Our target was the lipoprotein LppV from Mycobacterium adipatum, or possibly one domain of it.

Target sequence: MAASDAEAELRTRPSFEEARQQYRAAIEGWAAQIASMSPELTWHVKEDSWGGCSGDYVDTAGVHTYAYVVFSAPIADEIWPSALDVVRHGAAQLGAANVTTPVDRPGDHHVVFSGNDGVTVEFGTKAAGVLSATSDCRLRRADMPPGS

The site lay mostly across the target's strands, which presented Tyr66, Tyr68, His110, Glu122 and Val130, with loops around the edges. Against it we had a nanobody of 126 residues.

Starting binder: QVQLQESGGGLVQAGGSLTLSCAVSGLKVNLKTMGWFRQAPGKEREFVAAILLIIGEPYYTDSVKGRFTISRDNAKNTVFLQMNSLKPEDTAVYYCAAAKGSLVFYLENEGVYDYWGQGTQVTVSS

Backbone model:
């Protein structure tokens, strides 16, 4: 795909700023629901950042959002299925319905939900519970033509 | 299919330097992490370094910190390992690996890497 065609495609998508807010709100909502399942479980956002796109969009001004949450403790096996269901449902709403499970054993889980164009949600636990979410490629509002 | 091809290996004197490269080719896949593992004769393969491709954040095993630098060129789908102050203990076959995931706690776990290169030999003479 030529760079001009790739940028034209990105212009049809909501902006990077909208995606960043959407993904940040989503991952925080999932974390809050999960934390409510276990006494004294807390969480914090460790990363709320962005980076350049790859693949068909590598020569564009596009960027992916990247959000990353760490829990204060491991996600216990007793609640893991319920916590995973929260993340599975949320990931599907972002278009990340394809599932792989690199690690699945007692006390040690890692699940990856994937969608088109780099949309990714990951949920795992070992020393601590962790969540991440990455958007598809988006243009910053400043990189769009006026009146977009 | 995704293919990883390492290059840059060879023979070098202790204290010397080498740069390894890993090029990604084949079907376009949204990779999140690339890394390097190594296997010395008679030993298990061990983690060396990894980089989160979106944000460029590097991670290293302790024995290479300060000597090795992992970096990326997303425009060329290439990851590099700059190896300085090489020691005979660094002698190994070095493997490039790539993952669809980016969870930091799992970067040292071979099982989370979906794609592997064929390996390139690095030999550090005394």
């Amino acid at each position: 795909m030529a760079a001009s065609d790739a940028e034209a495609e990105l212009r049809t998508r909501p902006s990077f700023e909208e995606a960043r807010q959407q993904y940040r709100a989503a991952i925080e909502g999932w974390a809050a629901q999960i934390a409510s399942m276990s006494p004294e479980l807390t969480w914090h956002v460790k990363e709320d950042s962005w980076g350049g796109c790859s693949g068909d969009y590598v020569d564009t001004a596009g960027v992916h959002t990247y959000a990353y949450v760490v829990f204060s403790a491991p996600i216990a096996d007793e609640i893991w299925p319920s916590a995973l269901d929260v993340v599975r449902h949320g990931a599907a709403q972002l278009g990340a319905a394809n599932v792989t499970t690199p690690v699945d054993r007692p006390g040690d889980h890692h699940v990856v939900f994937s969608g088109n164009d780099g949309v990714t949600v990951e949920f795992g636990t070992k020393a601590a519970g962790v969540l991440s979410a990455t958007s598809d490629c988006r243009l910053r509002r400043a990189d769009m033509p006026p009146g977009s | 299919q995704v293919q990883l091809q390492e290059s840059g290996g060879g023979l070098v004197q202790a204290g010397g330097s080498l740069t390894l490269s890993c090029a990604v080719s084949g079907l376009k896949v949204n990779l999140k992490t690339m890394g390097w593992f190594r296997q010395a004769p008679g030993k298990e393969r061990e983690f060396v370094a990894a980089i989160l491709l979106i944000i460029g954040e590097p991670y290293y095993t302790d024995s290479v910190k300060g000597r090795f630098t992992i970096s990326r060129d997303n425009a060329k789908n290439t990851v590099f390992l700059q190896m300085n102050s090489l020691k005979p203990e660094d002698t190994a076959v070095y493997y490039c690996a790539a993952a669809k995931g980016s969870l930091v706690f799992y970067l040292e776990n071979e099982g989370v890497y979906d794609y592997w290169g064929q390996g390139t030999q690095v030999t550090v003479s005394s």

I number each chain sequentially, without an antibody numbering scheme. Every structure and outcome I describe was computed, and none was measured. Each trial made one edit to the best binder so far, which I call the reference.

## Trial 1: Val104Pro

We began in the binder's CDR3 with Val104Pro, where the valine only grazed the target's Tyr68. Set against the reference, the variant showed superior predicted binding, and it became the new reference.

Proline packed against Tyr68. Elsewhere, binder Lys28 reached target Gly55, and the backbone of binder Ser102 hydrogen-bonded to target Tyr66. Proline's ring probably suited the aromatic surface while steadying the loop.

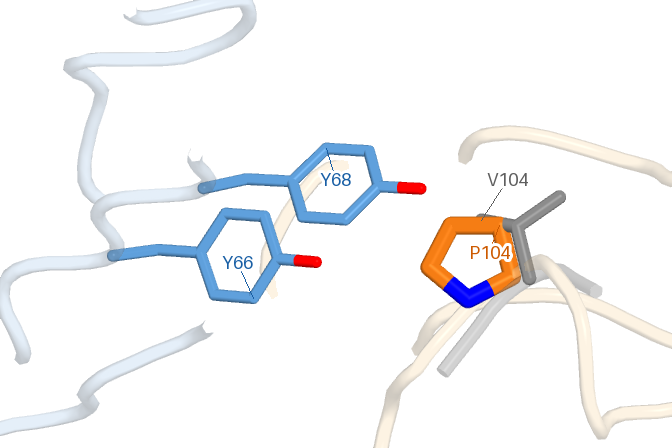
Val104Pro is shown near target Tyr66 and Tyr68, with the old side chain gray, the new one orange and target residues blue. These views use one predicted model apiece and draw its polar contacts as dashes; the text counts only contacts that most of the models share.

## Trial 2: Gly101Ser

Next came Gly101Ser, at a CDR3 glycine that brushed the target's Glu122. According to the prediction, the edit made the binder no better or worse at holding the target, so the reference stood.

Serine did hydrogen-bond to Glu122. Perhaps that bond only repaid the cost of taking both groups away from water.

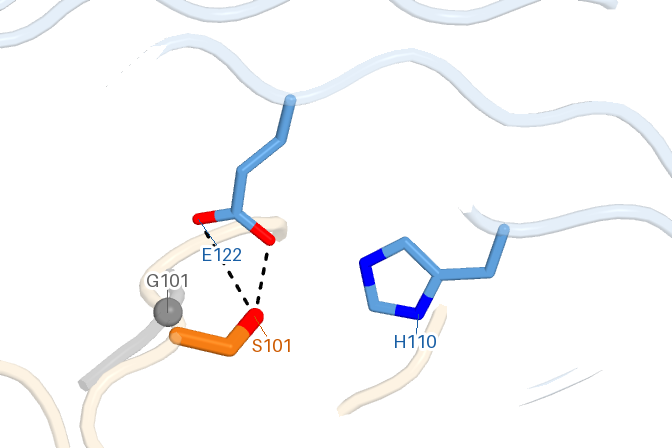
Gly101Ser is shown with target His110 and Glu122.

## Trial 3: Lys28Thr

In CDR1, Lys28Thr replaced a lysine that lay against the target's Gly55 and Asp56 and formed a salt bridge with the aspartate. Under this variant, the modelled interaction was favoured, and the edit was carried forward.

Threonine made no lasting contact, but binder Val29 now rested on target Asp117. Binder Asn30 stopped packing on target Gly118, and the bond from binder Ser102 to target Tyr66 disappeared. These changes offered no clear explanation, though the salt bridge was evidently dispensable.

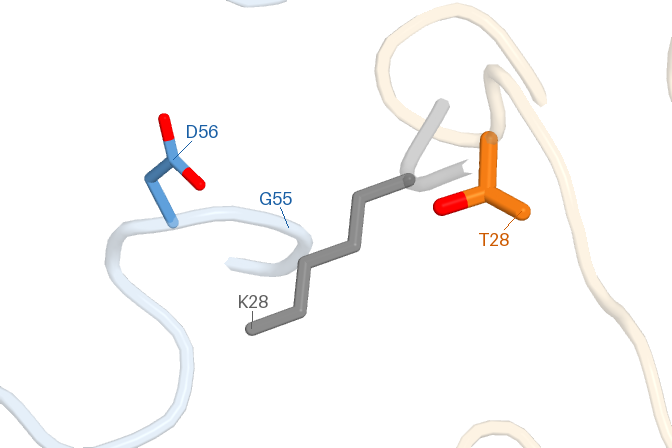
Lys28Thr is shown with target Gly55 and Asp56.

## Trial 4: Val29Phe

Val29Phe changed the neighbouring valine, the one resting on the target's Asp117. Versus the reference, it was predicted to bind worse, and we kept valine.

Phenylalanine also packed on Asp117 and found no new partner. I suspect the ring was too bulky for this spot.

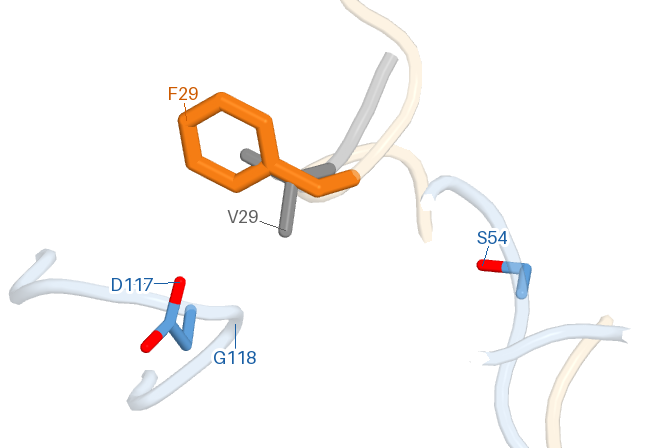
Val29Phe is shown with target Ser54, Asp117 and Gly118.

## Trial 5: Phe105Tyr

Back in CDR3, Phe105Tyr added a hydroxyl to a ring that sat on the target's Ala128 and Val130. Carrying this edit, the binder was essentially unchanged in predicted binding, and phenylalanine stayed.

Tyrosine covered the same residues. The ring presumably did the work, while the hydroxyl found no partner.

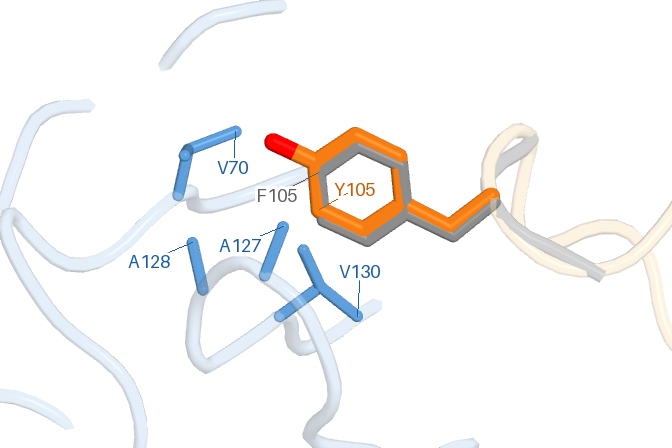
Phe105Tyr is shown with target Val70, Ala127, Ala128 and Val130.

## Trial 6: Ile54Glu

In CDR2, Ile54Glu replaced an isoleucine nestled against the target's Gly51, His64 and Thr134. When it was applied, computed binding weakened sharply, and the edit was dropped.

The complex could not be modelled with confidence, so I have no new contacts to describe. Burying a charge where a hydrophobic side chain had packed was plausibly too costly.

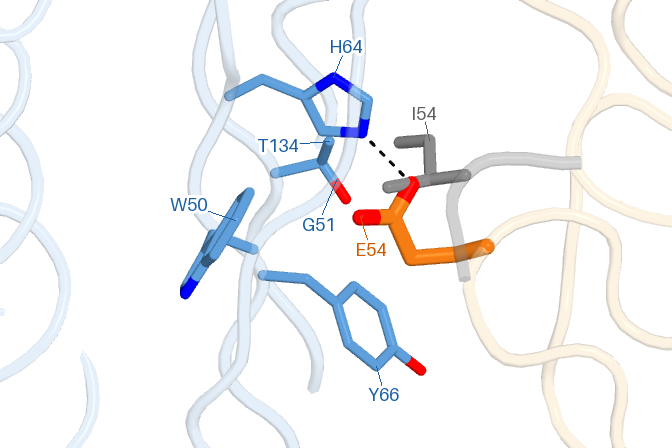
Ile54Glu is shown with target Trp50, Gly51, His64, Tyr66 and Thr134.

## Trial 7: Pro104Asn

Pro104Asn exchanged the CDR3 proline that lay against the target's Tyr68. Compared with the reference, its predicted binding was far inferior, and proline remained.

Asparagine hardly reached Tyr68. The edit likely gave up both the nonpolar fit and the backbone restraint.

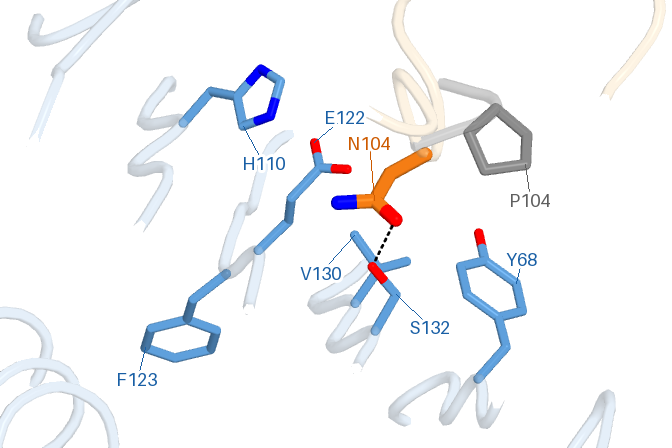
Pro104Asn is shown with target Tyr68, His110, Glu122, Phe123, Val130 and Ser132.

## Trial 8: Pro104Gly

Pro104Gly removed that same proline ring from the target's Tyr68. The prediction had the binder holding the target less well, so the reference did not change.

Glycine made only glancing contact, and probably loosened the loop. Its penalty was smaller than asparagine's, perhaps because it brought no polar side chain to accommodate.

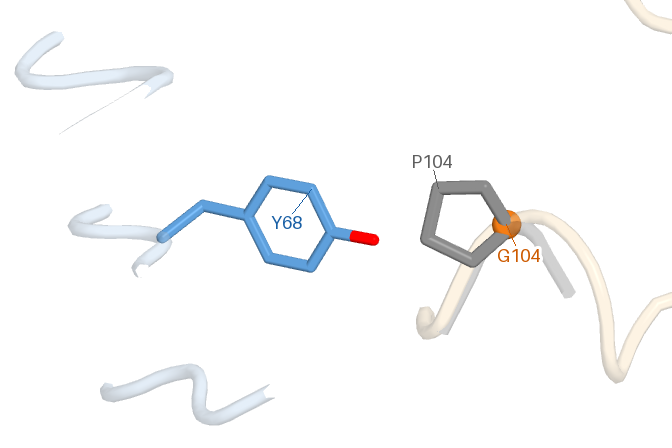
Pro104Gly is shown with target Tyr68.

## Trial 9: Asn109Val

Further along CDR3, Asn109Val changed a residue that just skimmed the target's Val103 and Arg105. The modelled interaction was about the same under this variant, and we kept asparagine.

Valine only brushed target Val103. This position seemed too peripheral for the swap to matter.

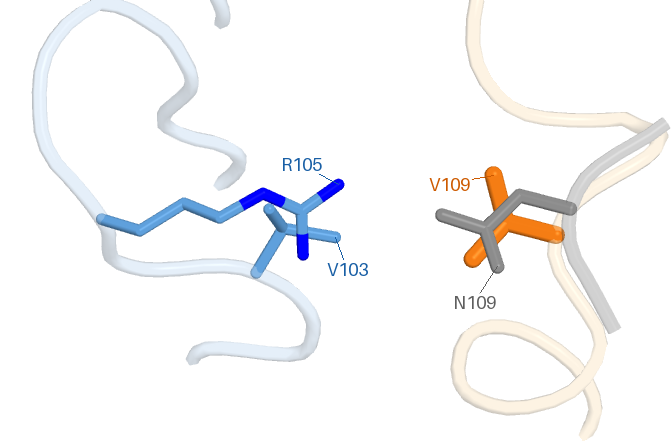
Asn109Val is shown with target Val103 and Arg105.

## Trial 10: Leu103Phe

Leu103Phe enlarged a CDR3 leucine seated among the target's Tyr68, His110, Glu122 and Val130. Versus the reference, it was expected to bind worse, and leucine stayed.

Phenylalanine kept those partners and added target Phe123, Leu131 and Ser132. So touching more was not enough; the rigid ring may have crowded a space that leucine already filled well.

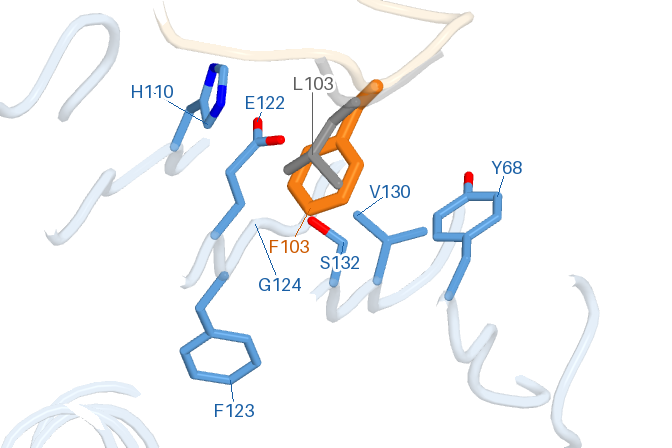
Leu103Phe is shown with target Tyr68, His110, Glu122, Phe123, Gly124, Val130 and Ser132.

## Trial 11: Val29His

With Val29His we returned to the CDR1 valine on the target's Asp117. Carrying histidine, the binder was impaired in predicted binding, and the reference held.

Histidine packed on Asp117 without forming a hydrogen bond or salt bridge. Since a polar ring and a nonpolar one had both lost ground, size or shape was the likelier problem.

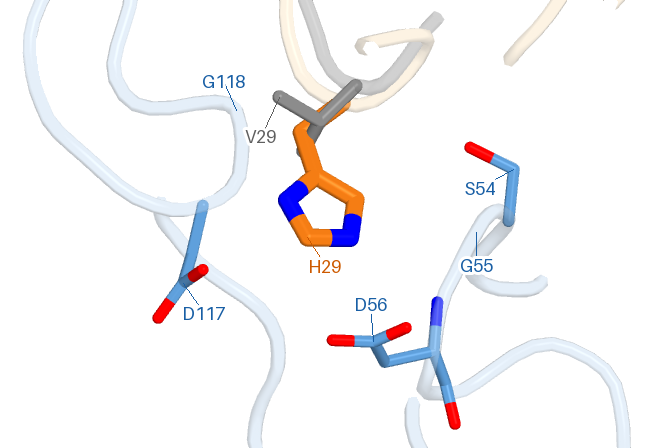
Val29His is shown with target Ser54, Gly55, Asp56, Asp117 and Gly118.

## Trial 12: Phe105Arg

Phe105Arg put a charge in place of the CDR3 ring covering the target's Ala128 and Val130. Once it was applied, the computed hold on the target weakened, so it was set aside.

Arginine only grazed those residues and target Tyr68, Val70 and Ala127. This largely nonpolar patch apparently preferred a flat ring, as phenylalanine and tyrosine both provided.

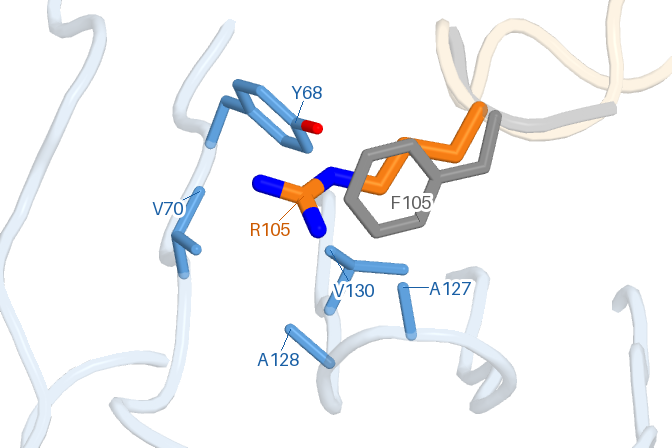
Phe105Arg is shown with target Tyr68, Val70, Ala127, Ala128 and Val130.

## Trial 13: Pro104Tyr

Pro104Tyr offered an aromatic side chain where the binder's proline met the target's Tyr68. Set against the reference, it was far inferior in predicted binding, and proline stayed.

Tyrosine packed on Tyr68 and hydrogen-bonded to it through the backbone, so contacts alone did not explain the loss. With valine, asparagine and glycine also falling short, I infer that proline's compact shape and constrained backbone mattered.

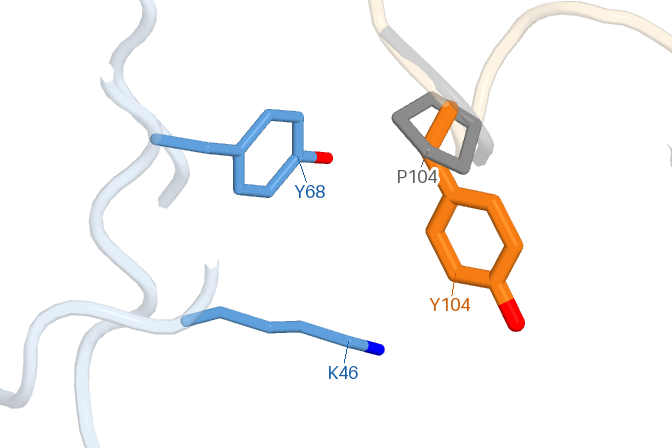
Pro104Tyr is shown with target Lys46 and Tyr68.

## Trial 14: Ser102Thr

Ser102Thr added a methyl group to a CDR3 serine that hydrogen-bonded to the target's Glu122 through both backbone and side chain. According to the prediction, the binder became worse at holding the target, and we kept serine.

Threonine preserved those bonds, hydrogen-bonded to target Ser132 and packed on target Tyr66. However, binder Leu103 came away from target His110, suggesting that the methyl had nudged the loop.

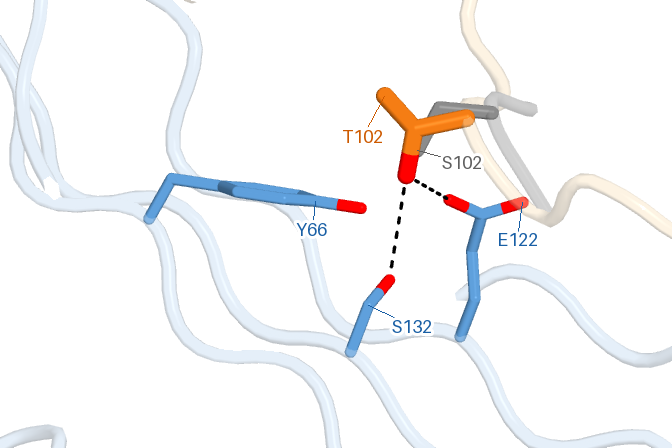
Ser102Thr is shown with target Tyr66, Glu122 and Ser132.

## Trial 15: Lys100Thr

Lys100Thr shortened a CDR3 lysine in light contact with the target's Val112, Thr120 and Glu122. Under this variant, the modelled interaction was disfavoured, and lysine remained.

Threonine had no persistent partner, and binder Val29 left target Asp117. Binder Leu52 and the Ser102 backbone engaged target Tyr66, while binder Leu103 reached target Leu131. The cause was unclear, but losing a positive charge near Glu122 may have contributed.

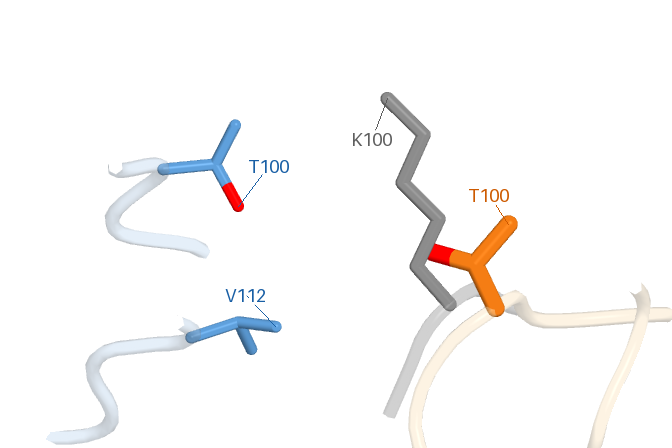
Lys100Thr is shown with target Thr100 and Val112.

## Trial 16: Tyr106Leu

Tyr106Leu replaced a CDR3 tyrosine that packed on the target's Val103 and His110 and hydrogen-bonded to target Asp108 and the backbone of His109 and Thr125. Versus the reference, it was predicted to bind far worse, and was discarded.

Leucine kept only the His110 contact, though the binder's Ser102 backbone regained its bond to target Tyr66. Leucine probably covered too little surface, and its side chain could donate no hydrogen bond.

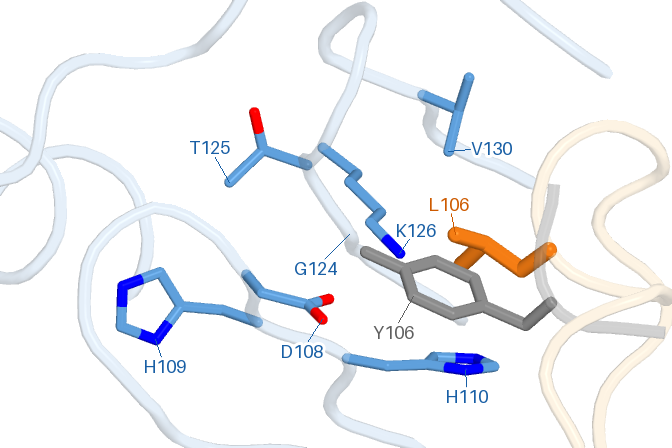
Tyr106Leu is shown with target Asp108, His109, His110, Gly124, Thr125, Lys126 and Val130.

## Trial 17: Tyr106Trp

Tyr106Trp changed the same tyrosine, with its packing on target Val103 and His110 and its bonds to Asp108 and the nearby target backbone. Carrying this edit, the binder was greatly improved in predicted binding, and it became the reference.

Tryptophan lost the backbone bonds but still hydrogen-bonded to Asp108. It retained target Val103 and His110 and spread over Gly124, Thr125, Lys126 and Val130. The broader ring likely filled the space better while still offering a donor.

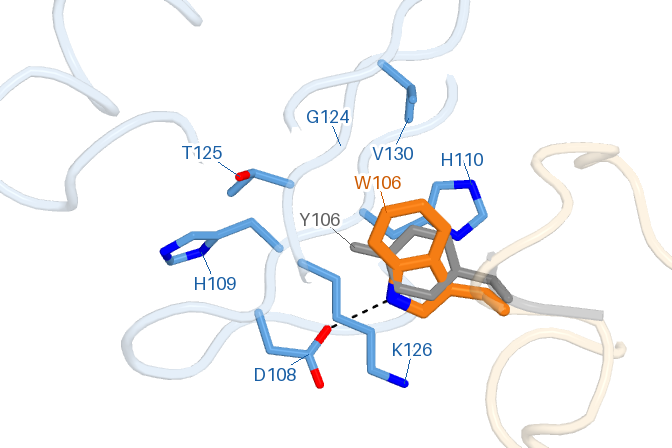
Tyr106Trp is shown with target Asp108, His109, His110, Gly124, Thr125, Lys126 and Val130.

## What this target wants

The best design combined Lys28Thr, Val104Pro and Tyr106Trp. Its predicted binding was far better than that of the starting binder, and its interface was modelled with confidence.

Final binder: QVQLQESGGGLVQAGGSLTLSCAVSGLTVNLKTMGWFRQAPGKEREFVAAILLIIGEPYYTDSVKGRFTISRDNAKNTVFLQMNSLKPEDTAVYYCAAAKGSLPFWLENEGVYDYWGQGTQVTVSS

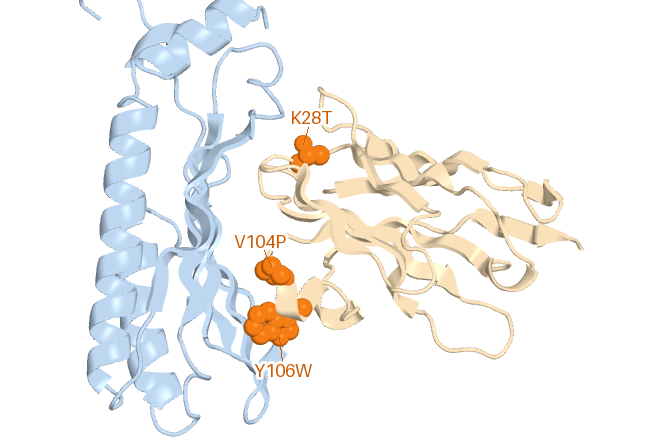
The whole final complex is shown with the target pale blue, the binder pale orange and the side chains that differ from the start as orange spheres.

Let me leave you with what the predictions favoured. The binder's CDR3 carried much of the interface. Position 106 wanted a broad aromatic side chain that could hydrogen-bond to target Asp108, and position 105 a ring over target Ala128 and Val130. Position 104 preferred proline against target Tyr68, position 103 leucine beside target His110, and position 102 a small serine bonded to target Glu122. Lysine was preferred to threonine at position 100.

Outside CDR3, the predictions favoured hydrophobic Ile54 on target Gly51, His64 and Thr134, compact Val29 on target Asp117, and threonine over lysine at binder position 28. The binder's Asn30, Lys32, Ile55, Lys76 and Val112 also met the target, but went untested.

They argued against charge at binder positions 54 and 105, added bulk at 29, 102 and 103, replacing proline at 104, and a smaller aliphatic residue at 106. Above all, they favoured side chains that fitted their space, since extra contacts alone were no guarantee of better predicted binding.